# Tuning a helical minibinder against ribosomal protein L7ae

The starting design is an 89-residue minibinder that lays its third and fourth helices against a mostly helical face of its target, the 50S ribosomal protein L7ae from Oenococcus. Every structure and binding effect here is computed, not measured.

Target sequence: MLNYLGLAKRAGFMVTGQAIVEKAVRKQKVAIVVIASDASENTKKDFEDLIRERITIINQFSSTEISQAIGQTRKILGISDPGMAKQIKKLLKEVTL

Starting design: SSLREELREYKREIKRALERSKGVSEEEKRRMIRIIMGKLNVLERRIKSPLQLVQVGFIAKVLSRVEEEGKNPRPVFEEIKELLKEILQ

Predicted structure:
Amino acid sequence: MLNYLGLAKRAGFMVTGQAIVEKAVRKQKVAIVVIASDASENTKKDFEDLIRERITIINQFSSTEISQAIGQTRKILGISDPGMAKQIKKLLKEVTL
Amino acid sequence: SSLREELREYKREIKRALERSKGVSEEEKRRMIRIIMGKLNVLERRIKSPLQLVQVGFIAKVLSRVEEEGKNPRPVFEEIKELLKEILQ
């Protein structure tokens, strides 16, 4: 999964950073949110309240793992492209089974 | 085994593209991306595994966006090469 997130970032399918991702979620321009497993409880709660199960959340990766995958220090990512989000959701389904 | 060898050959094509992309024009880089996309399309027709179809579809979408936006393809080529290693083993 992390390799696919890195590719999505480099190809330009992603917005990054808490404020930017929050704004994009409010505008319904994000189909997947990635939240670092070691993000603060306040940050996790803020996103959970904002999303209210409308958007797929990926939350099993640490901020170190996320930052290495995308080449930037980040705890919060958003997949802004609906087609890429569909592909990532398919990958989650195939790997989870 | 035929598909597996074709995936290895595709990975070699990516490696050759990485070498040839050093110091070339942006137009030549776009042409290289289109060739790599075309070869992936041919390869995709032989894939029957649902997981591999999703993996290849992901790579195709990445390449299409990089070509469309005129980005430097080298970081994406490097990561696709690494992903193909995982798909192969």

The binder's F58 sits among the target's Y4, L7, M84, I88 and L91, while helix 4 covers target Y4, L7 and R10. Salt bridges flank this greasy patch, linking the binder's K61 and R65 to target D81, and the binder's E79 to target R10.

## 1. What do K61S, E69A and L83M do together?

On binder helix 3, K61 meets target F13, G83 and M84 besides D81, and E69 grazes target A11. On helix 4, L83 rests against target Y4. The candidate scores below the start. M83 adds target N3 and L7, but S61 reaches only target Q87. Losing lysine's reach and charge may be the cost, though no mutation is isolated.

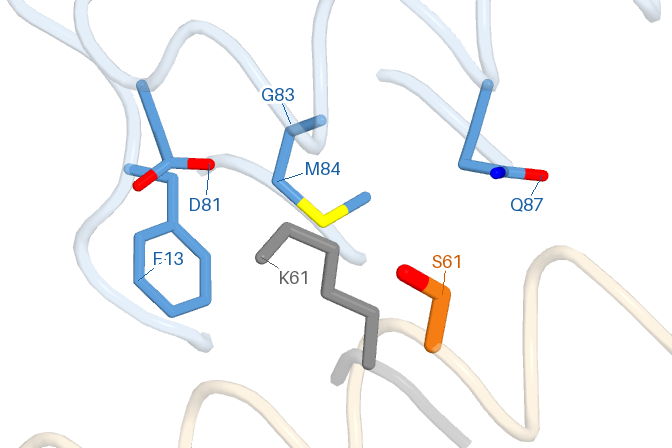
K61S near target F13, D81, M84 and Q87, with the old side chain gray, the new one orange and target residues blue. The close-ups each come from a single predicted structure, whose polar contacts are dashed; the text counts only contacts that most of the models share.

## 2. How do R31E, K61Y and L83A fare?

R31, on binder helix 2, has no lasting target contact, while K61 pairs with target D81 and L83 touches target Y4. The result is about level with the start, which stays. Y61 hydrogen-bonds to target D81, while A83 hardly reaches target Y4. A gain and a loss may be cancelling.

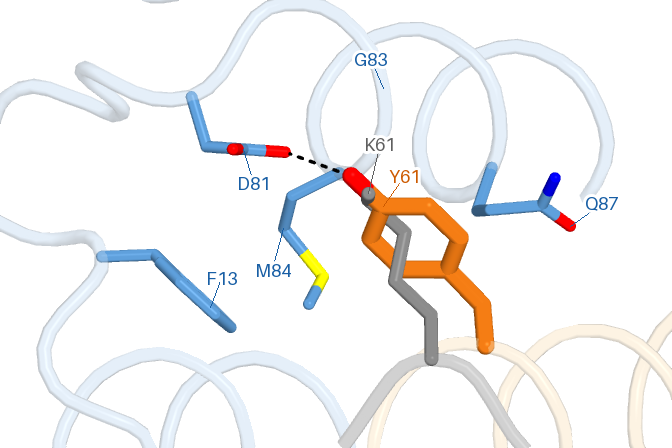
K61Y beside target F13, D81, G83, M84 and Q87.

## 3. What does L83A do alone?

This mutation trims the leucine lying against target Y4. It scores far below the start. Alanine only skims that ring, and the binder's F58 and I80 lose target L91 and L7 respectively. Leucine's bulk probably supports the surrounding packing.

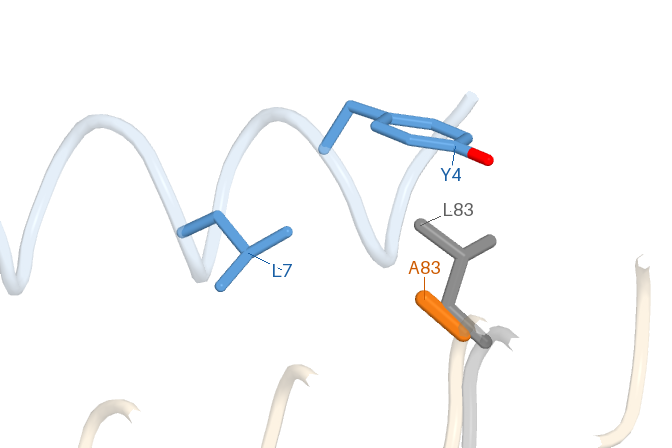
L83A with target Y4 and L7.

## 4. What comes of G57T, F58Y and K61M?

Along binder helix 3, G57 brushes target Q87, F58 fills the hydrophobic patch and K61 pairs with target D81. Together the mutations score below the start. Y58 hydrogen-bonds to the backbone of target Y4 but leaves target I88 and L91, and M61 cannot form a salt bridge. Either loss could be responsible.

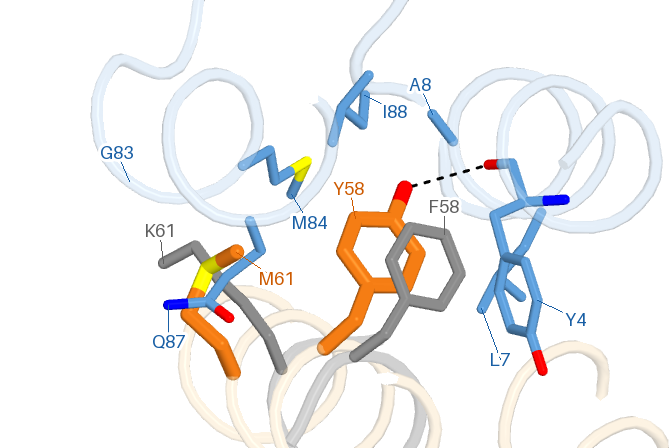
F58Y and K61M among target Y4, L7, M84, Q87 and I88.

## 5. What happens with V62W?

The binder's V62, on helix 3, nestles against target L7 and A11. With tryptophan there, the candidate scores far below the start. No reliable placement emerges, so new contacts are unknown, but the large ring plausibly overfills a valine-sized space.

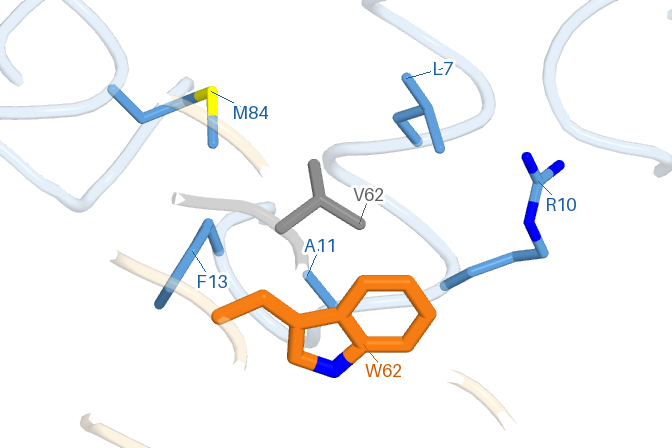
V62W near target L7, A11, F13 and M84.

## 6. What does K61Y do alone?

Here the only residue replaced is the lysine touching target F13, D81, G83 and M84. The candidate scores above the start and becomes the best design so far. Y61 hydrogen-bonds to target D81 and lies across G83, M84 and Q87, while binder F58 also gains target Q87. Tyrosine seems to suit this spot by offering a broad ring while keeping a polar link.

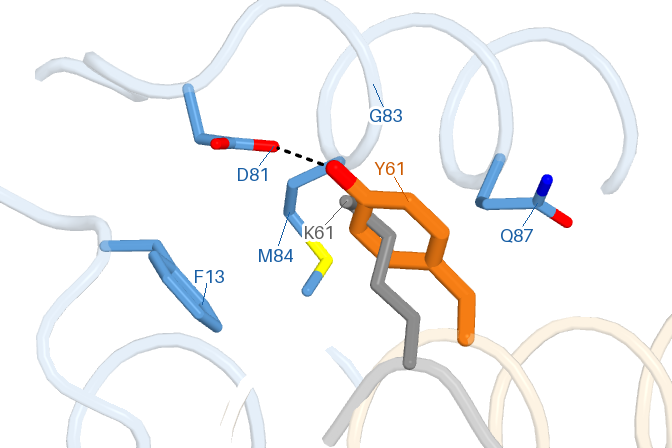
K61Y against target F13, D81, G83, M84 and Q87.

## 7. Where does R65V land?

R65, on binder helix 3, leans on target F13 and forms a salt bridge with target D81. Valine scores below the best design so far. It retains target F13 but not D81, suggesting that arginine's long, charged side chain contributes.

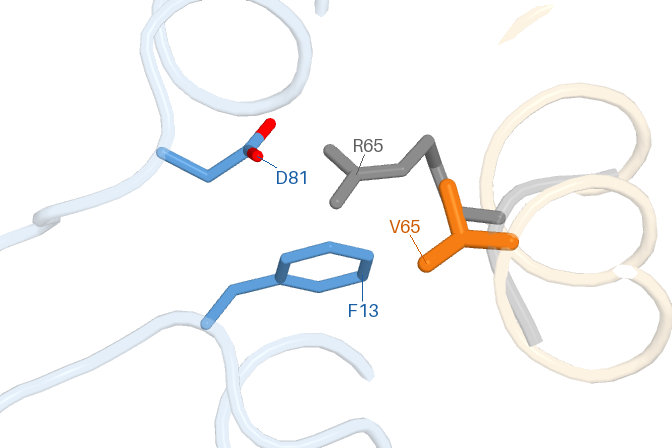
R65V with target F13 and D81.

## 8. What follows from Q55H, F58N and K71H?

The binder's Q55 hydrogen-bonds to target Y4, F58 occupies the greasy patch, and loop residue K71 now just brushes target A11. This combination scores far below the best design so far and cannot be placed with confidence. Putting a small, polar asparagine in a hydrophobic site is a likely cause, though the histidines may share the blame.

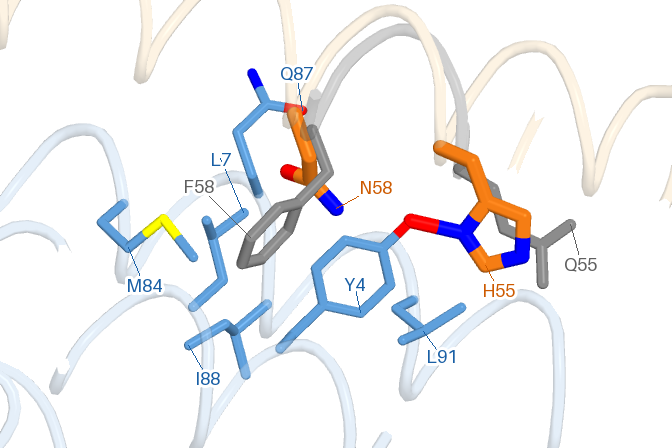
F58N and Q55H near target Y4, L7, M84, I88 and L91.

## 9. How does K71Q play out?

The binder's loop lysine makes only glancing contact with target A11. Replacing it yields a candidate that scores far below the best design so far. Yet Q71 gains a hydrogen bond to the backbone of target A11, so the contacts do not explain the drop.

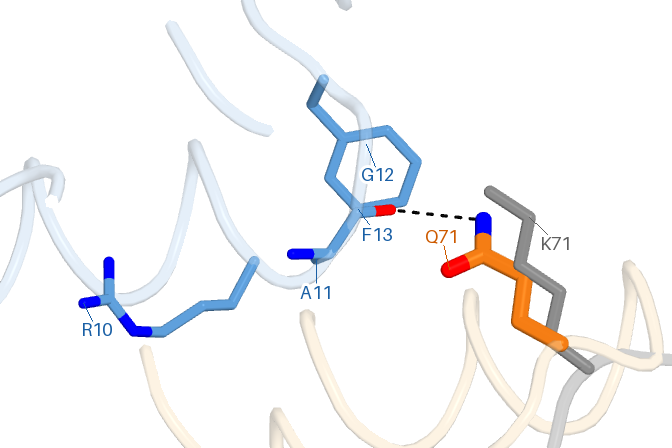
K71Q beside target R10, A11, G12 and F13.

## 10. What is the effect of L83H?

The binder's L83 now touches target N3, Y4 and L7. Histidine scores far below leucine. It keeps those neighbours and adds a hydrogen bond to the backbone of target N3, which may not repay the cost of burying a polar ring.

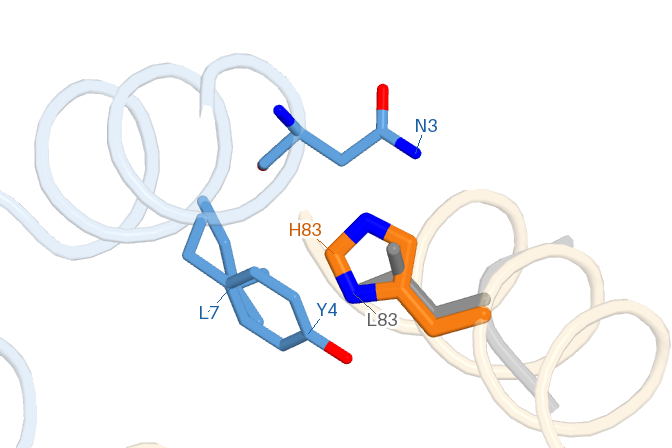
L83H with target N3, Y4 and L7.

## 11. How do L51M, I80V and I87F combine?

L51 on binder helix 3 meets target E94. On helix 4, I80 touches target L7 and I87 grazes target Y4. The trio scores below the best design so far. M51 extends to target V95 and F87 remains peripheral, but the binder's V80 and V76 both lose target L7. Looser packing along helix 4 may be the reason.

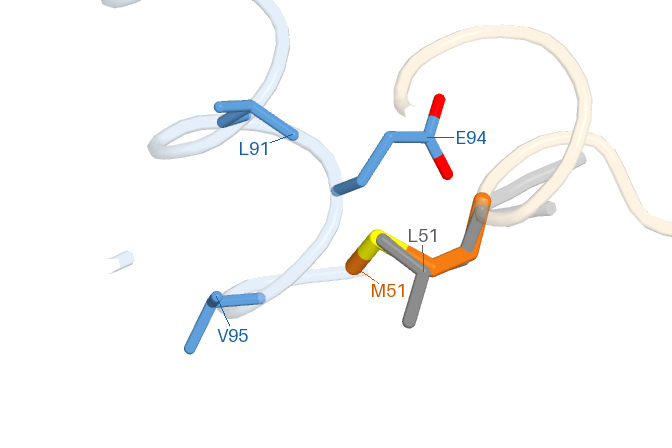
L51M near target L91, E94 and V95.

## 12. What about L83F?

This swaps the leucine against target N3, Y4 and L7 for a nonpolar ring. The candidate scores far below the best design so far. F83 keeps target N3 and Y4 but loses L7. Taken with alanine and histidine, this suggests the site prefers a sizeable, non-aromatic side chain.

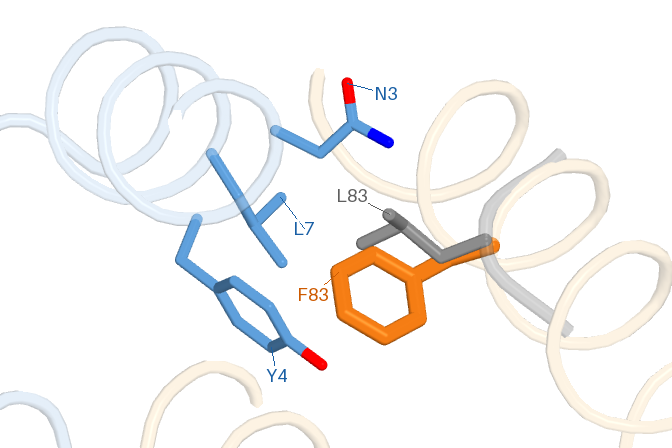
L83F with target N3, Y4 and L7.

## 13. Where do P50N, F58I and I80L lead?

The binder's P50 skims target E94, F58 spans the hydrophobic patch and I80 contacts target L7. The result scores far below the best design so far. N50 hydrogen-bonds to target E94, but I58 gives up target L7, M84 and I88, and L80 has no stable contact. The emptier centre probably outweighs the new bond at the rim.

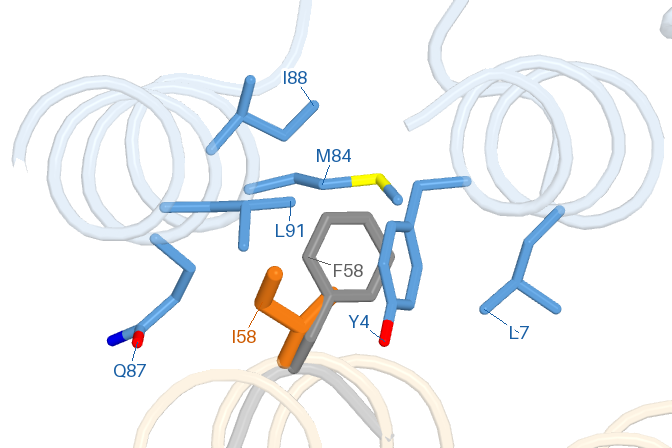
F58I among target Y4, L7, M84, Q87, I88 and L91.

## 14. What do V54L, V62I and L83M bring?

The binder's V54 touches target K90, L91 and E94; V62 meets target L7 and M84; and L83 covers target N3, Y4 and L7. The candidate roughly ties with the best design so far and is not kept. Those contacts all persist, and I62 adds target A8. Modest swaps among nonpolar chains appear tolerable, at least together.

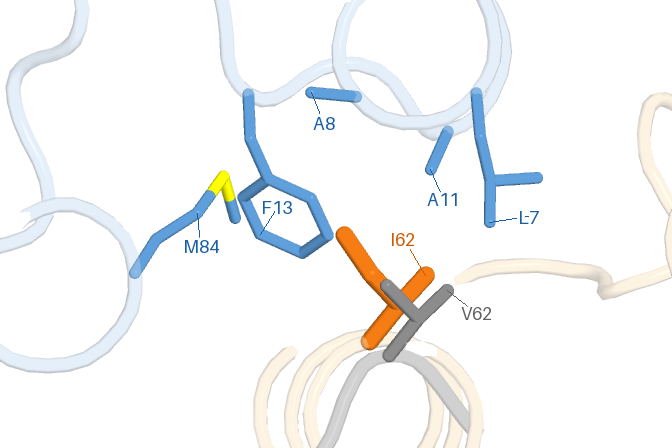
V62I near target L7, A8, A11 and M84.

## 15. How does E79L compare?

E79, on binder helix 4, lies against target L7 and R10, bonding to the backbone of the first and forming a salt bridge with the second. Leucine scores above glutamate, so it joins K61Y in the best design so far. L79 keeps both neighbours without the polar links. It may better suit target L7 and the hydrocarbon stem of R10, and exposed salt bridges often contribute little.

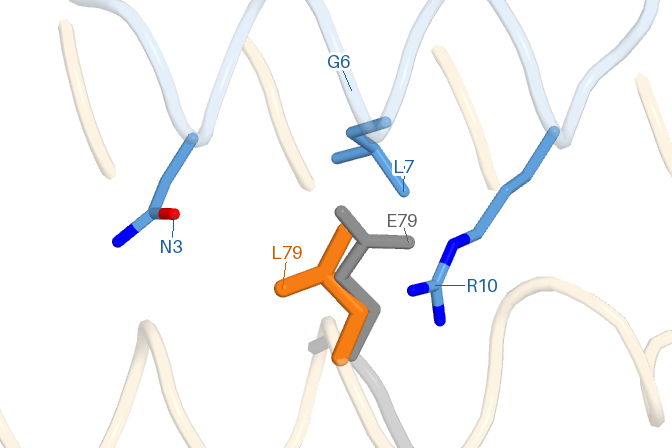
E79L beside target N3, G6, L7 and R10.

## 16. What results from S64I, K71R and I80V?

S64, on binder helix 3, makes no lasting target contact, K71 now hydrogen-bonds to the backbone of target A11, and I80 touches target L7. This candidate scores above the best design so far, and all three mutations carry forward. Their own contacts are unchanged, but the binder's Y61, V62 and L83 gain target F13, A11 and L7 respectively. The interface may settle more snugly, though no single mutation can claim the credit.

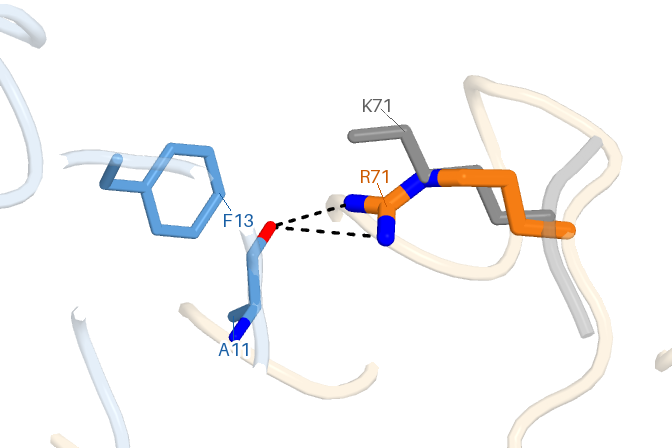
K71R with target A11 and F13.

## 17. What does F58W do?

The binder's F58 is surrounded by target Y4, L7, M84, Q87 and I88. Tryptophan scores far below it. The larger ring reaches target A8 but loses L7, while the binder's Y61 and V62 let go of target F13 and A11. The extra bulk probably shifts helix 3.

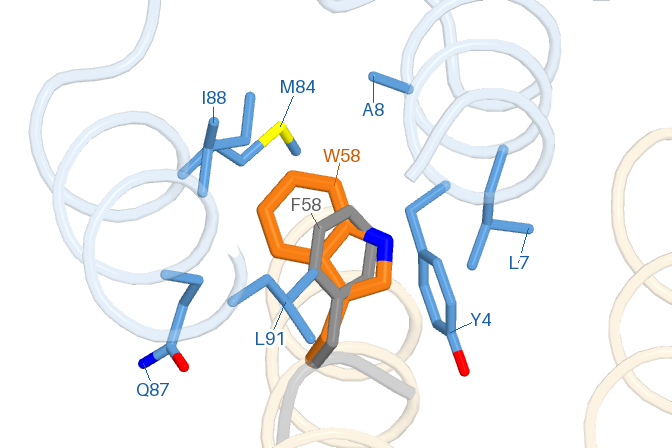
F58W among target Y4, L7, A8, M84, Q87 and I88.

## 18. How do I35L, R65K and L79D turn out?

I35, on binder helix 2, is off the interface, R65 engages target F13 and D81, and L79 rests on target G6 and L7. The candidate scores about level with the best design so far, which stands. K65 loses the salt bridge to target D81, while D79 forms one with target R10. These changes may offset each other.

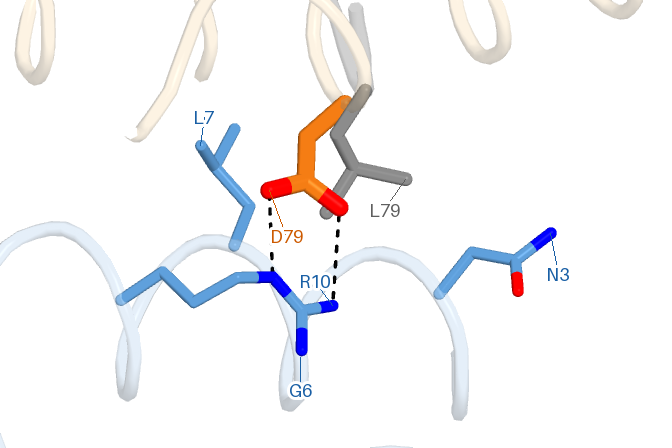
L79D beside target N3, G6, L7 and R10.

## What this target wants from a binder

The best design overall is candidate 16, which carries K61Y, S64I, K71R, E79L and I80V. It scores far above the start, and its interface is confidently predicted.

Final design: SSLREELREYKREIKRALERSKGVSEEEKRRMIRIIMGKLNVLERRIKSPLQLVQVGFIAYVLIRVEEEGRNPRPVFELVKELLKEILQ

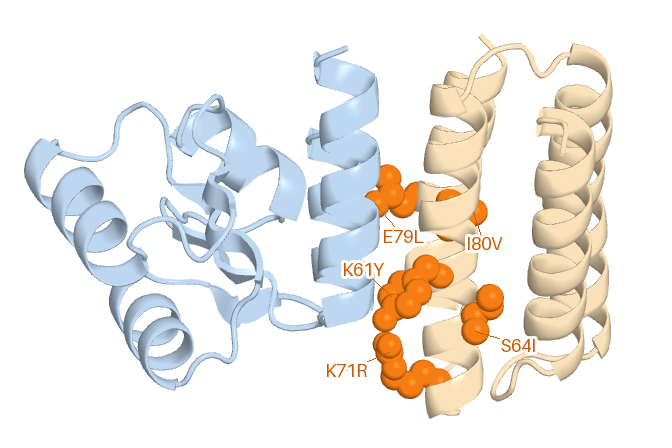
The final complex, with the target pale blue, the binder pale orange and side chains that differ from the start as orange spheres.

The predictions favor a closely fitted hydrophobic centre over the target's Y4, L7 and M84. On the binder, that means phenylalanine at 58, a compact branched residue at 62 and leucine at 83, where methionine may be tolerated. Binder V76, L79 and V80 complete the cover over target L7, and a salt bridge to target R10 looks optional.

Around that centre, they favor tyrosine at binder position 61 and arginine at 65, both engaging target D81 and F13. The binder's Q55, R71 and E86 supply modelled hydrogen bonds to target Y4, A11 and N3 respectively.

They disfavor tryptophan at binder positions 58 and 62, alanine or rings at 83, valine at 65 and glutamine at 71. Every candidate that replaces F58 loses ground, and an added hydrogen bond alone is a poor guide to predicted affinity.